The target is an OST-HTH/LOTUS domain-containing protein from Acetobacterium, possibly a single domain of it: MIRNITSEKNGSSQKDIQLKKELIQSFQLIVSENADPSGWANLGLVGSQIAQKHPTFKSKNYGYAKLRSLLEALNLFDIEVRKTANSKNPEALIRNKPQLKVKNAGL

The starting binder is a nanobody (VHH) of 116 residues: QVQLQESGGGLVQAGGSLRLSCAASGNISSTYTMGWYRQAPGKEREFVAGIKGDRTAYADSVKGRFTISRDNAKNTVYLQMNSLKPEDTAVYYCAAGPKYYTEFYWGQGTQVTVSS

Backbone model:
Amino acid sequence: MIRNITSEKNGSSQKDIQLKKELIQSFQLIVSENADPSGWANLGLVGSQIAQKHPTFKSKNYGYAKLRSLLEALNLFDIEVRKTANSKNPEALIRNKPQLKVKNAGL
Amino acid sequence: QVQLQESGGGLVQAGGSLRLSCAASGNISSTYTMGWYRQAPGKEREFVAGIKGDRTAYADSVKGRFTISRDNAKNTVYLQMNSLKPEDTAVYYCAAGPKYYTEFYWGQGTQVTVSS
Repeated sequence: MIRNITSEKNGSSQKDIQLKKELIQSFQLIVSENADPSGWANLGLVGSQIAQKHPTFKSKNYGYAKLRSLLEALNLFDIEVRKTANSKNPEALIRNKPQLKVKNAGL
Repeated sequence: QVQLQESGGGLVQAGGSLRLSCAASGNISSTYTMGWYRQAPGKEREFVAGIKGDRTAYADSVKGRFTISRDNAKNTVYLQMNSLKPEDTAVYYCAAGPKYYTEFYWGQGTQVTVSS
């Protein structure tokens, strides 16, 4: 699926800065590496790993106050806030959107 | 390149059991997540169960009824399906994920039909 991040122009001043495909792929890999077998990972942990692997990356440079907002705008991830029976606080979870070619999807 | 072949599907009455197998061939990493997805007519493909190392996960709709397991020596993943319901009717796909889920290897699927 191709993601259009045209809304990022609202946050990036006059500069037409696009995320590099390599950086986007790195975000997808970080999600995969931290996911449980259902594909869901803790968003906070993903955010920490992004900061560690890409220390010069800041979501604010792309017009997003929070990393979550940037990740939502990419439309390559599903993000859910879940409260489990054993958790004091809701936790944000993230997964890569499945890239499936089903027989009916391509029409 | 990884190839996945499902087997064990079929027709079964509600309350019955089936065991699906997924044999993997090719260069498969022991770090891959392997799992099962299903797709009923007119619905999106949905996660059923997955296994990665020692960890397992299940969709809420199958917890307590389905069990995923792995035979590393045979490079095979199993889905034991008990207490089957008509709602479990679907094509079941085996999947293996290398580095991230956007590049899954998929099997051809095996039909499971649960009659009332």

Residues are numbered sequentially along each chain, not by an antibody scheme. The site on the target comprises a helix carrying Q28, L29, S32, E33 and N34, the loop from A35 to G39, and a later stretch running from the strand residue N96 through P98 and Q99 to L107.

At the start, the binder's T33 (CDR1), F47 (framework), R55 and A57 (both CDR2) gather around target P37. In CDR3, the backbone of Y101 hydrogen-bonds to target S32, and T102 rests against target N96. Framework residues R45 and W106 meet target L100.

All structures and binding effects here are predictions from evaluating modelled interfaces, not measurements. Each design is compared with the baseline, meaning the best design so far.

## Design 1: A57R

A57R is predicted to weaken binding. The small CDR2 alanine lies against target P37 and S38, and with arginine the binder can no longer be placed reliably. A long, charged side chain may be too much for this close approach to the loop. A57 stays.

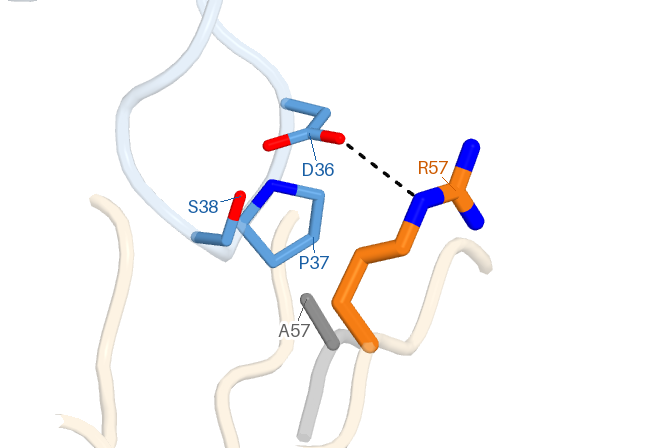
A57R beside target D36, P37 and S38, with the old side chain in gray, the new one in orange and target residues in blue. In every panel, a dashed line is a polar contact in that particular model; the text goes by what most predictions agree on, which may be fewer bonds.

## Design 2: G50Y/K52I

With G50Y/K52I, predicted affinity is much lower. In the baseline, both CDR2 residues graze target P37, and K52 also skims S32, E33 and A35. The variant has no dependable binding geometry. Crowding by the tyrosine and loss of the lysine's amino group are both plausible causes, which this pair cannot separate. Neither swap is kept.

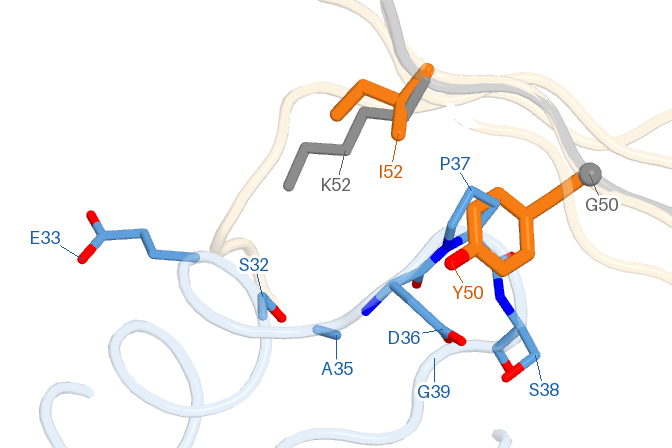
G50Y/K52I laid onto the baseline pose, near target S32, E33 and the loop from A35 to G39.

## Design 3: E103Y

The CDR3 swap E103Y is predicted to weaken binding greatly. The glutamate has no consistent partner on the target, yet replacing it leaves the binder's placement uncertain. The contacts do not explain the loss, and the starting design remains the baseline.

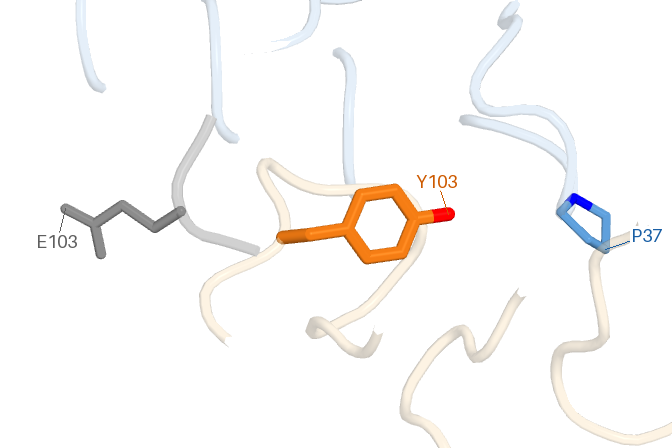
E103Y laid onto the baseline pose, with target P37.

## Design 4: Y101Q

Predicted affinity is lower with Y101Q. This CDR3 tyrosine bonds to target S32 through its backbone, which glutamine could in principle do too, but the variant yields no convincing complex. The effect may be indirect, perhaps through the shape of the loop. Y101 is retained.

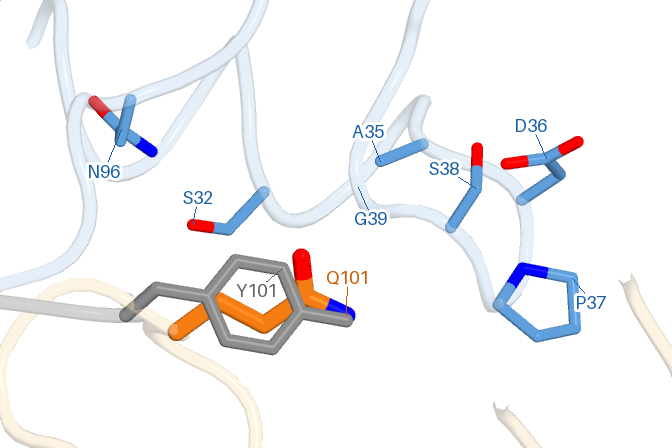
Y101Q with target S32, N96 and the loop around P37.

## Design 5: T56Y

T56Y leaves predicted affinity about the same. Either residue at this CDR2 position only brushes target P37. The binder shifts, and its K52 gains hydrogen bonds to the target backbone at S32 and A35, so new hydrogen bonds do not guarantee a better design. The swap is dropped.

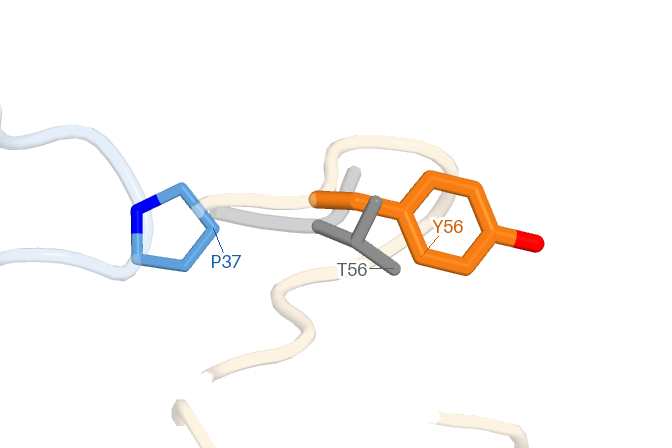
T56Y next to target P37.

## Design 6: K99R

K99R makes little difference to predicted binding. Although the binder moves, neither lysine nor arginine at this CDR3 position holds a contact with the target. A swap that preserves charge and has no partner probably has little to act on. The baseline stands.

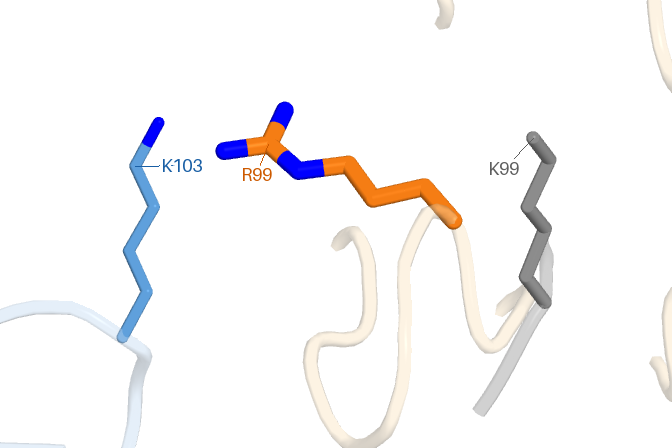
K99R with target K103, the old binder laid onto the new pose.

## Design 7: G97L/E103Y

Together, G97L/E103Y are predicted to strengthen binding. Neither CDR3 position had a steady contact before, whereas L97 now lightly touches target S32 and Y103 reaches the edge of target Q99. The binder repositions: its K52 bonds to the backbone of target A35, and its T102 trades target N96 for L29.

E103Y alone was strongly unfavorable, so adding G97L is what turns the result around, although leucine is not tested by itself. Because its direct contact is faint, it may work by restraining CDR3, which glycine leaves flexible. Both swaps enter the baseline.

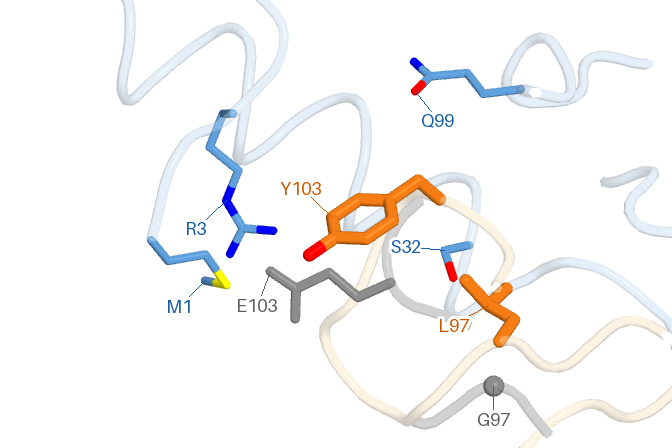
G97L/E103Y with target M1, R3, S32 and Q99.

## Design 8: Y100N

With Y100N, predicted affinity is essentially unchanged. The CDR3 tyrosine skims target L29 and E33, and asparagine does the same while also grazing L107. Binder Y103 settles more firmly on target Q99. The ring at position 100 appears dispensable, but removing it brings no gain, so Y100 stays.

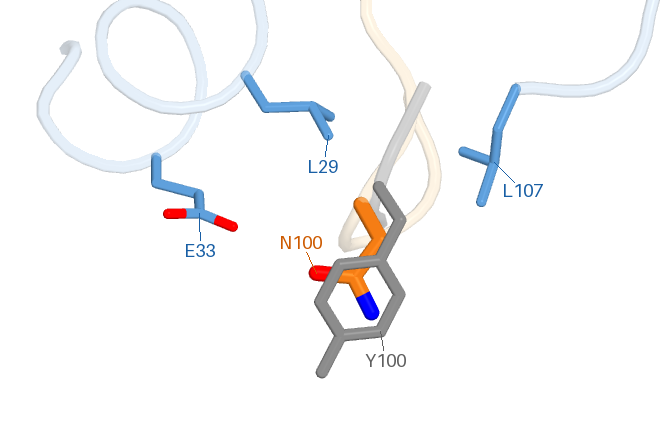
Y100N near target L29, E33 and L107.

## Design 9: T102I

Predicted affinity is higher with T102I. Threonine already sits against Q28 and L29 on the target helix, and isoleucine keeps both while extending to N96. Next door, binder Y103 gains a hydrogen bond to target Q28 and closer contact with Q99.

Both residues branch at the beta carbon, but isoleucine is larger and nonpolar. It probably makes a better match for target L29 and the carbon portions of the neighboring polar side chains. T102I is carried forward.

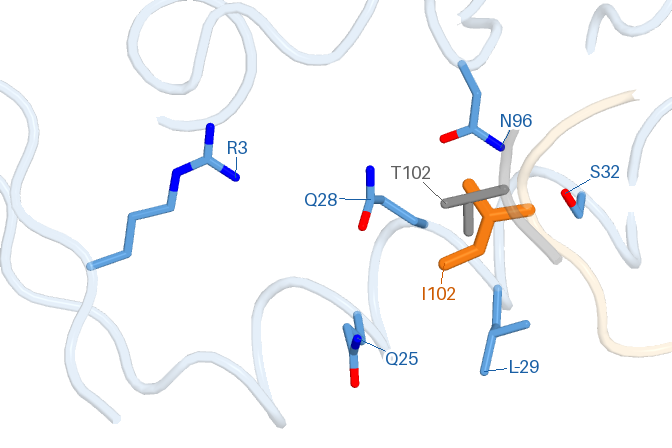
T102I among target Q25, Q28, L29, S32 and N96.

## Design 10: R55K

R55K has no appreciable effect on predicted binding. The CDR2 arginine lies along target D36 and P37, while lysine makes only glancing contact with P37. That packing seems to add little, though both residues are positive, so the value of charge near the acidic D36 remains open. R55 is kept.

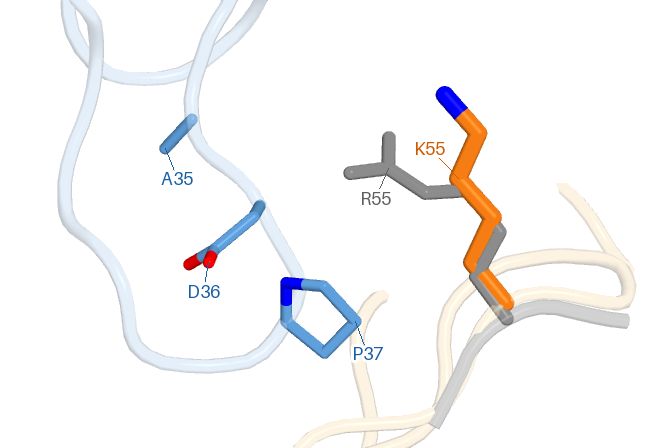
R55K beside target A35, D36 and P37.

## Design 11: G50L

G50L is predicted to weaken binding sharply. Glycine sits just within reach of target P37, and with leucine no reliable arrangement of the complex emerges. This echoes G50Y/K52I, now with position 50 changed alone. The likely reading is that a bulky side chain takes up space the target loop needs. G50 stays.

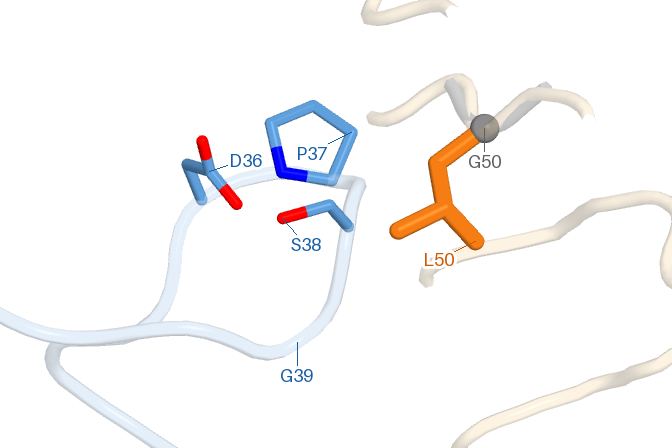
G50L laid onto the baseline pose, with target D36, P37, S38 and G39.

## Design 12: I102S

I102S lowers predicted affinity. Serine still meets target Q28 and L29, but the contact with N96 disappears and the binder shifts. Serine and threonine both trail isoleucine, which supports the idea that this patch prefers a larger nonpolar side chain. The baseline keeps I102.

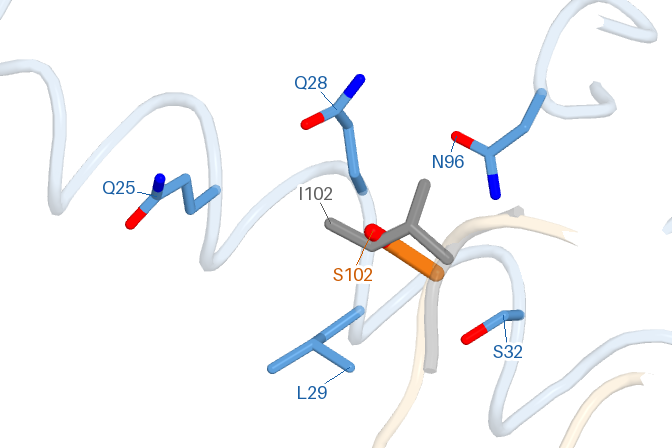
I102S among target Q25, Q28, L29, S32 and N96.

## Design 13: Y101N

Predicted affinity holds about level with Y101N. The backbone hydrogen bond to target S32 survives, suggesting that the ring is unnecessary in this baseline. The similar swap Y101Q was unfavorable, but in the starting design, and the contacts cannot tell us whether the side chain or the altered CDR3 accounts for the difference. Y101N is not adopted.

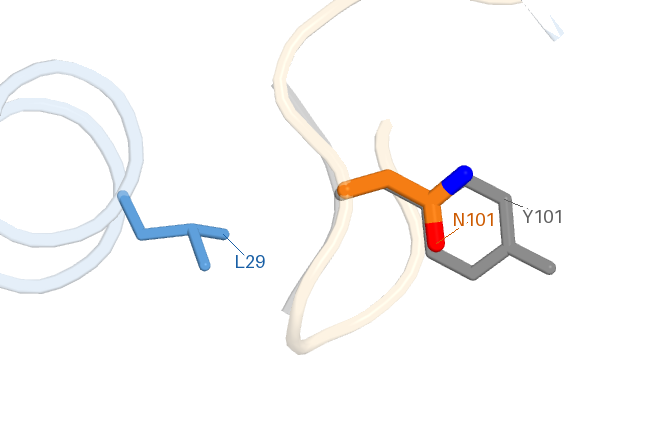
Y101N with target L29.

## Design 14: K52I

On its own, K52I is predicted to weaken binding. Isoleucine still presses against target P37, but its side chain cannot donate lysine's hydrogen bond to the backbone of A35. Further away, binder I102 loses target N96, and binder Y103 loses its bond to target Q28. Lysine plausibly helps seat the whole binder, and it is retained.

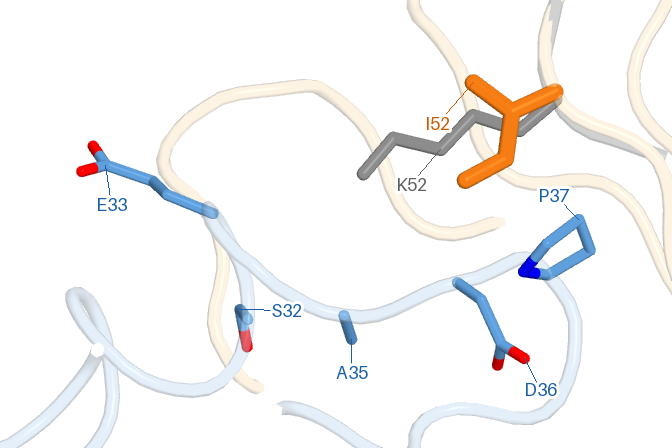
K52I near target S32, E33, A35, D36 and P37.

## Design 15: L97T/I102T

Predicted affinity is far lower with L97T/I102T. Position 97 loses its light touch on target S32, and position 102 keeps target Q28 but gives up L29 and N96. As the binder moves, its A57 meets target S38 and its Y103 stops bonding to target Q28.

I102T simply undoes the gain of design 9, so the larger loss here suggests that L97T carries a cost of its own. Both swaps are discarded.

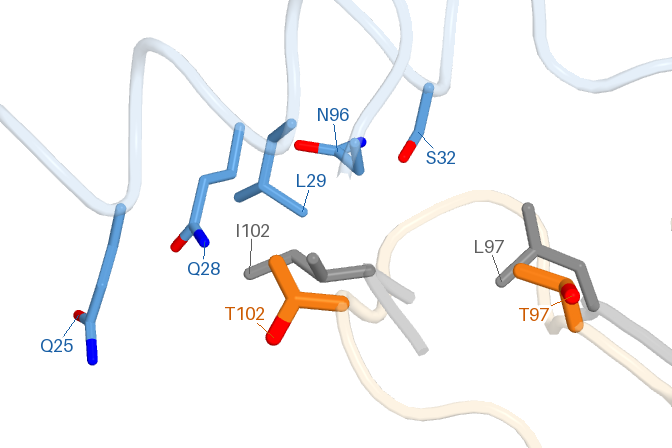
L97T/I102T with target Q25, Q28, L29, S32 and N96.

## Design 16: Y103F

Y103F is predicted to leave binding much as it was. Removing the hydroxyl removes the hydrogen bond to target Q28, while the ring stays against Q99. That bond therefore seems to contribute little, perhaps because water can satisfy both partners just as well. Y103 remains in the baseline.

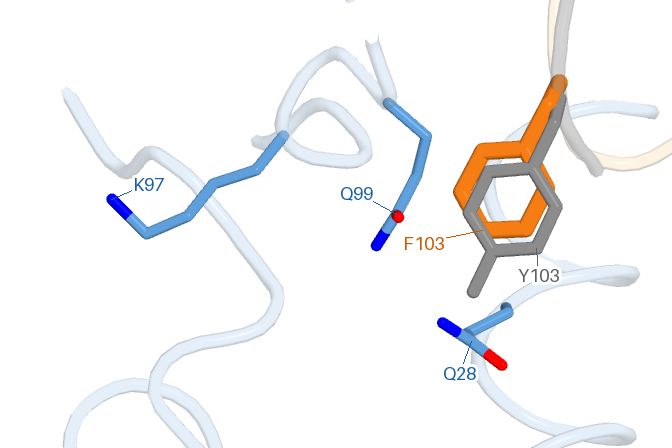
Y103F beside target Q28, K97 and Q99.

## Design 17: L97F

L97F is predicted to weaken binding severely. Phenylalanine fails to keep leucine's faint contact with target S32, and the binder changes position. Its K52 gains a bond to the S32 backbone and its F104 meets target P98. However, binder Y101 and Y103 lose their hydrogen bonds to target S32 and Q28, and binder I102 parts from target N96.

Leucine thus appears preferable to glycine, threonine and phenylalanine, possibly because its size and shape hold the rest of CDR3 against the helix. L97 stays.

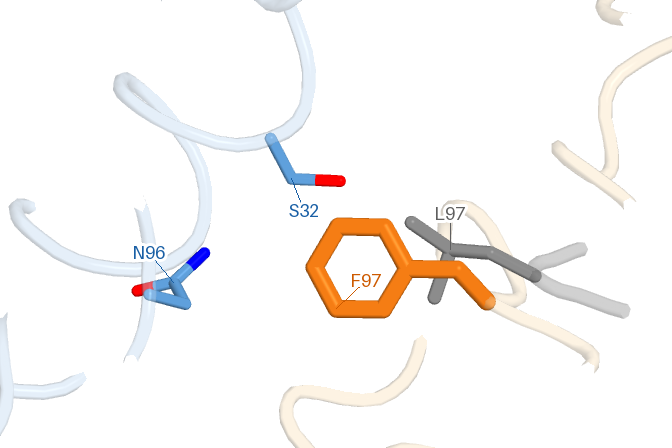
L97F with target S32 and N96.

## Design 18: T33I

The CDR1 swap T33I is predicted to strengthen binding. Threonine rests on target P37, and isoleucine covers both P37 and A35. The binder adjusts, and the backbone of its I102 gains a hydrogen bond to target S32. Alanine and proline present nonpolar surfaces, so replacing a hydroxyl with more hydrocarbon probably improves the fit. T33I joins the baseline.

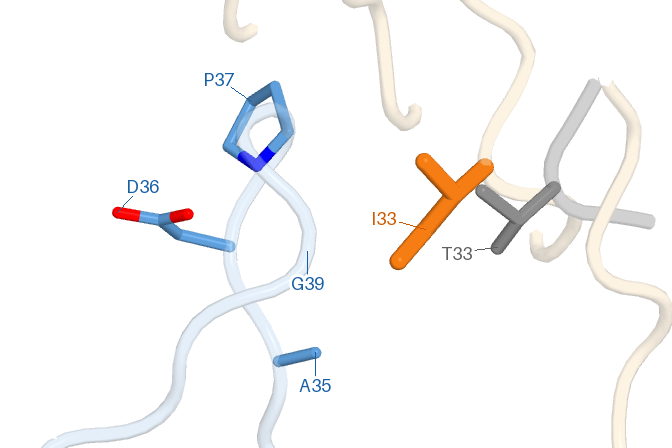
T33I beside target A35, D36, P37 and G39.

## Design 19: Y105H

With Y105H, predicted affinity is about the same. This CDR3 tyrosine only grazes target N104, and histidine makes no consistent contact, as might be expected at the rim of an interface. The swap is not kept.

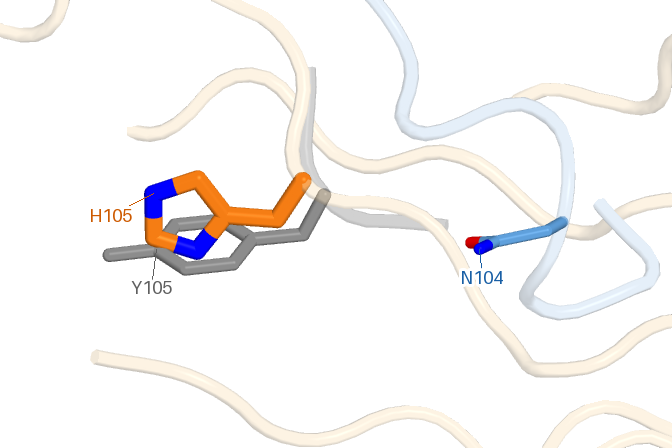
Y105H near target N104.

## The final design

Design 18 is the best overall. It carries T33I/G97L/T102I/E103Y, its interface is modelled with confidence, and its predicted affinity is much higher than that of the starting nanobody.

Its sequence is: QVQLQESGGGLVQAGGSLRLSCAASGNISSTYIMGWYRQAPGKEREFVAGIKGDRTAYADSVKGRFTISRDNAKNTVYLQMNSLKPEDTAVYYCAALPKYYIYFYWGQGTQVTVSS

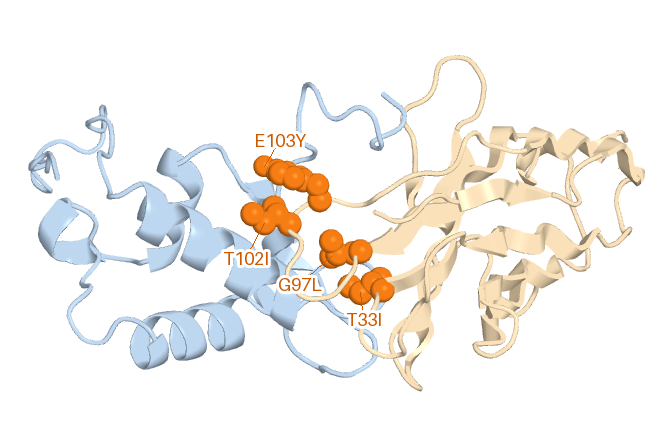
The final complex, with the target in pale blue, the binder in pale orange and side chains that differ from the start as orange spheres.

## What this target wants

The predictions favor a binder that cups the target's P37 loop while laying CDR3 along the adjacent helix. At the loop, they favor nonpolar isoleucine at binder position 33 and lysine at 52, which in the final design bonds to the target backbone at E33 and A35. Binder F47, R55 and A57 complete the packing around P37, with lysine tolerated at 55 and position 47 untested. Positions 50 and 57 do best left small.

At the helix, the backbones of binder residues 101 and 102 bond to target S32. Isoleucine is preferred at 102, where it spans target Q28, L29 and N96. Tyrosine or phenylalanine at 103 lies against target Q99, but the tyrosine is favorable only in company with leucine at 97. The swaps tried at binder positions 56, 99, 100 and 105 change little.

The predictions argue against bulk at binder position 50, arginine at 57, trading the hydrogen-bonding lysine at 52 for isoleucine, small polar residues at 102, and replacing leucine at 97 with phenylalanine or, probably, threonine.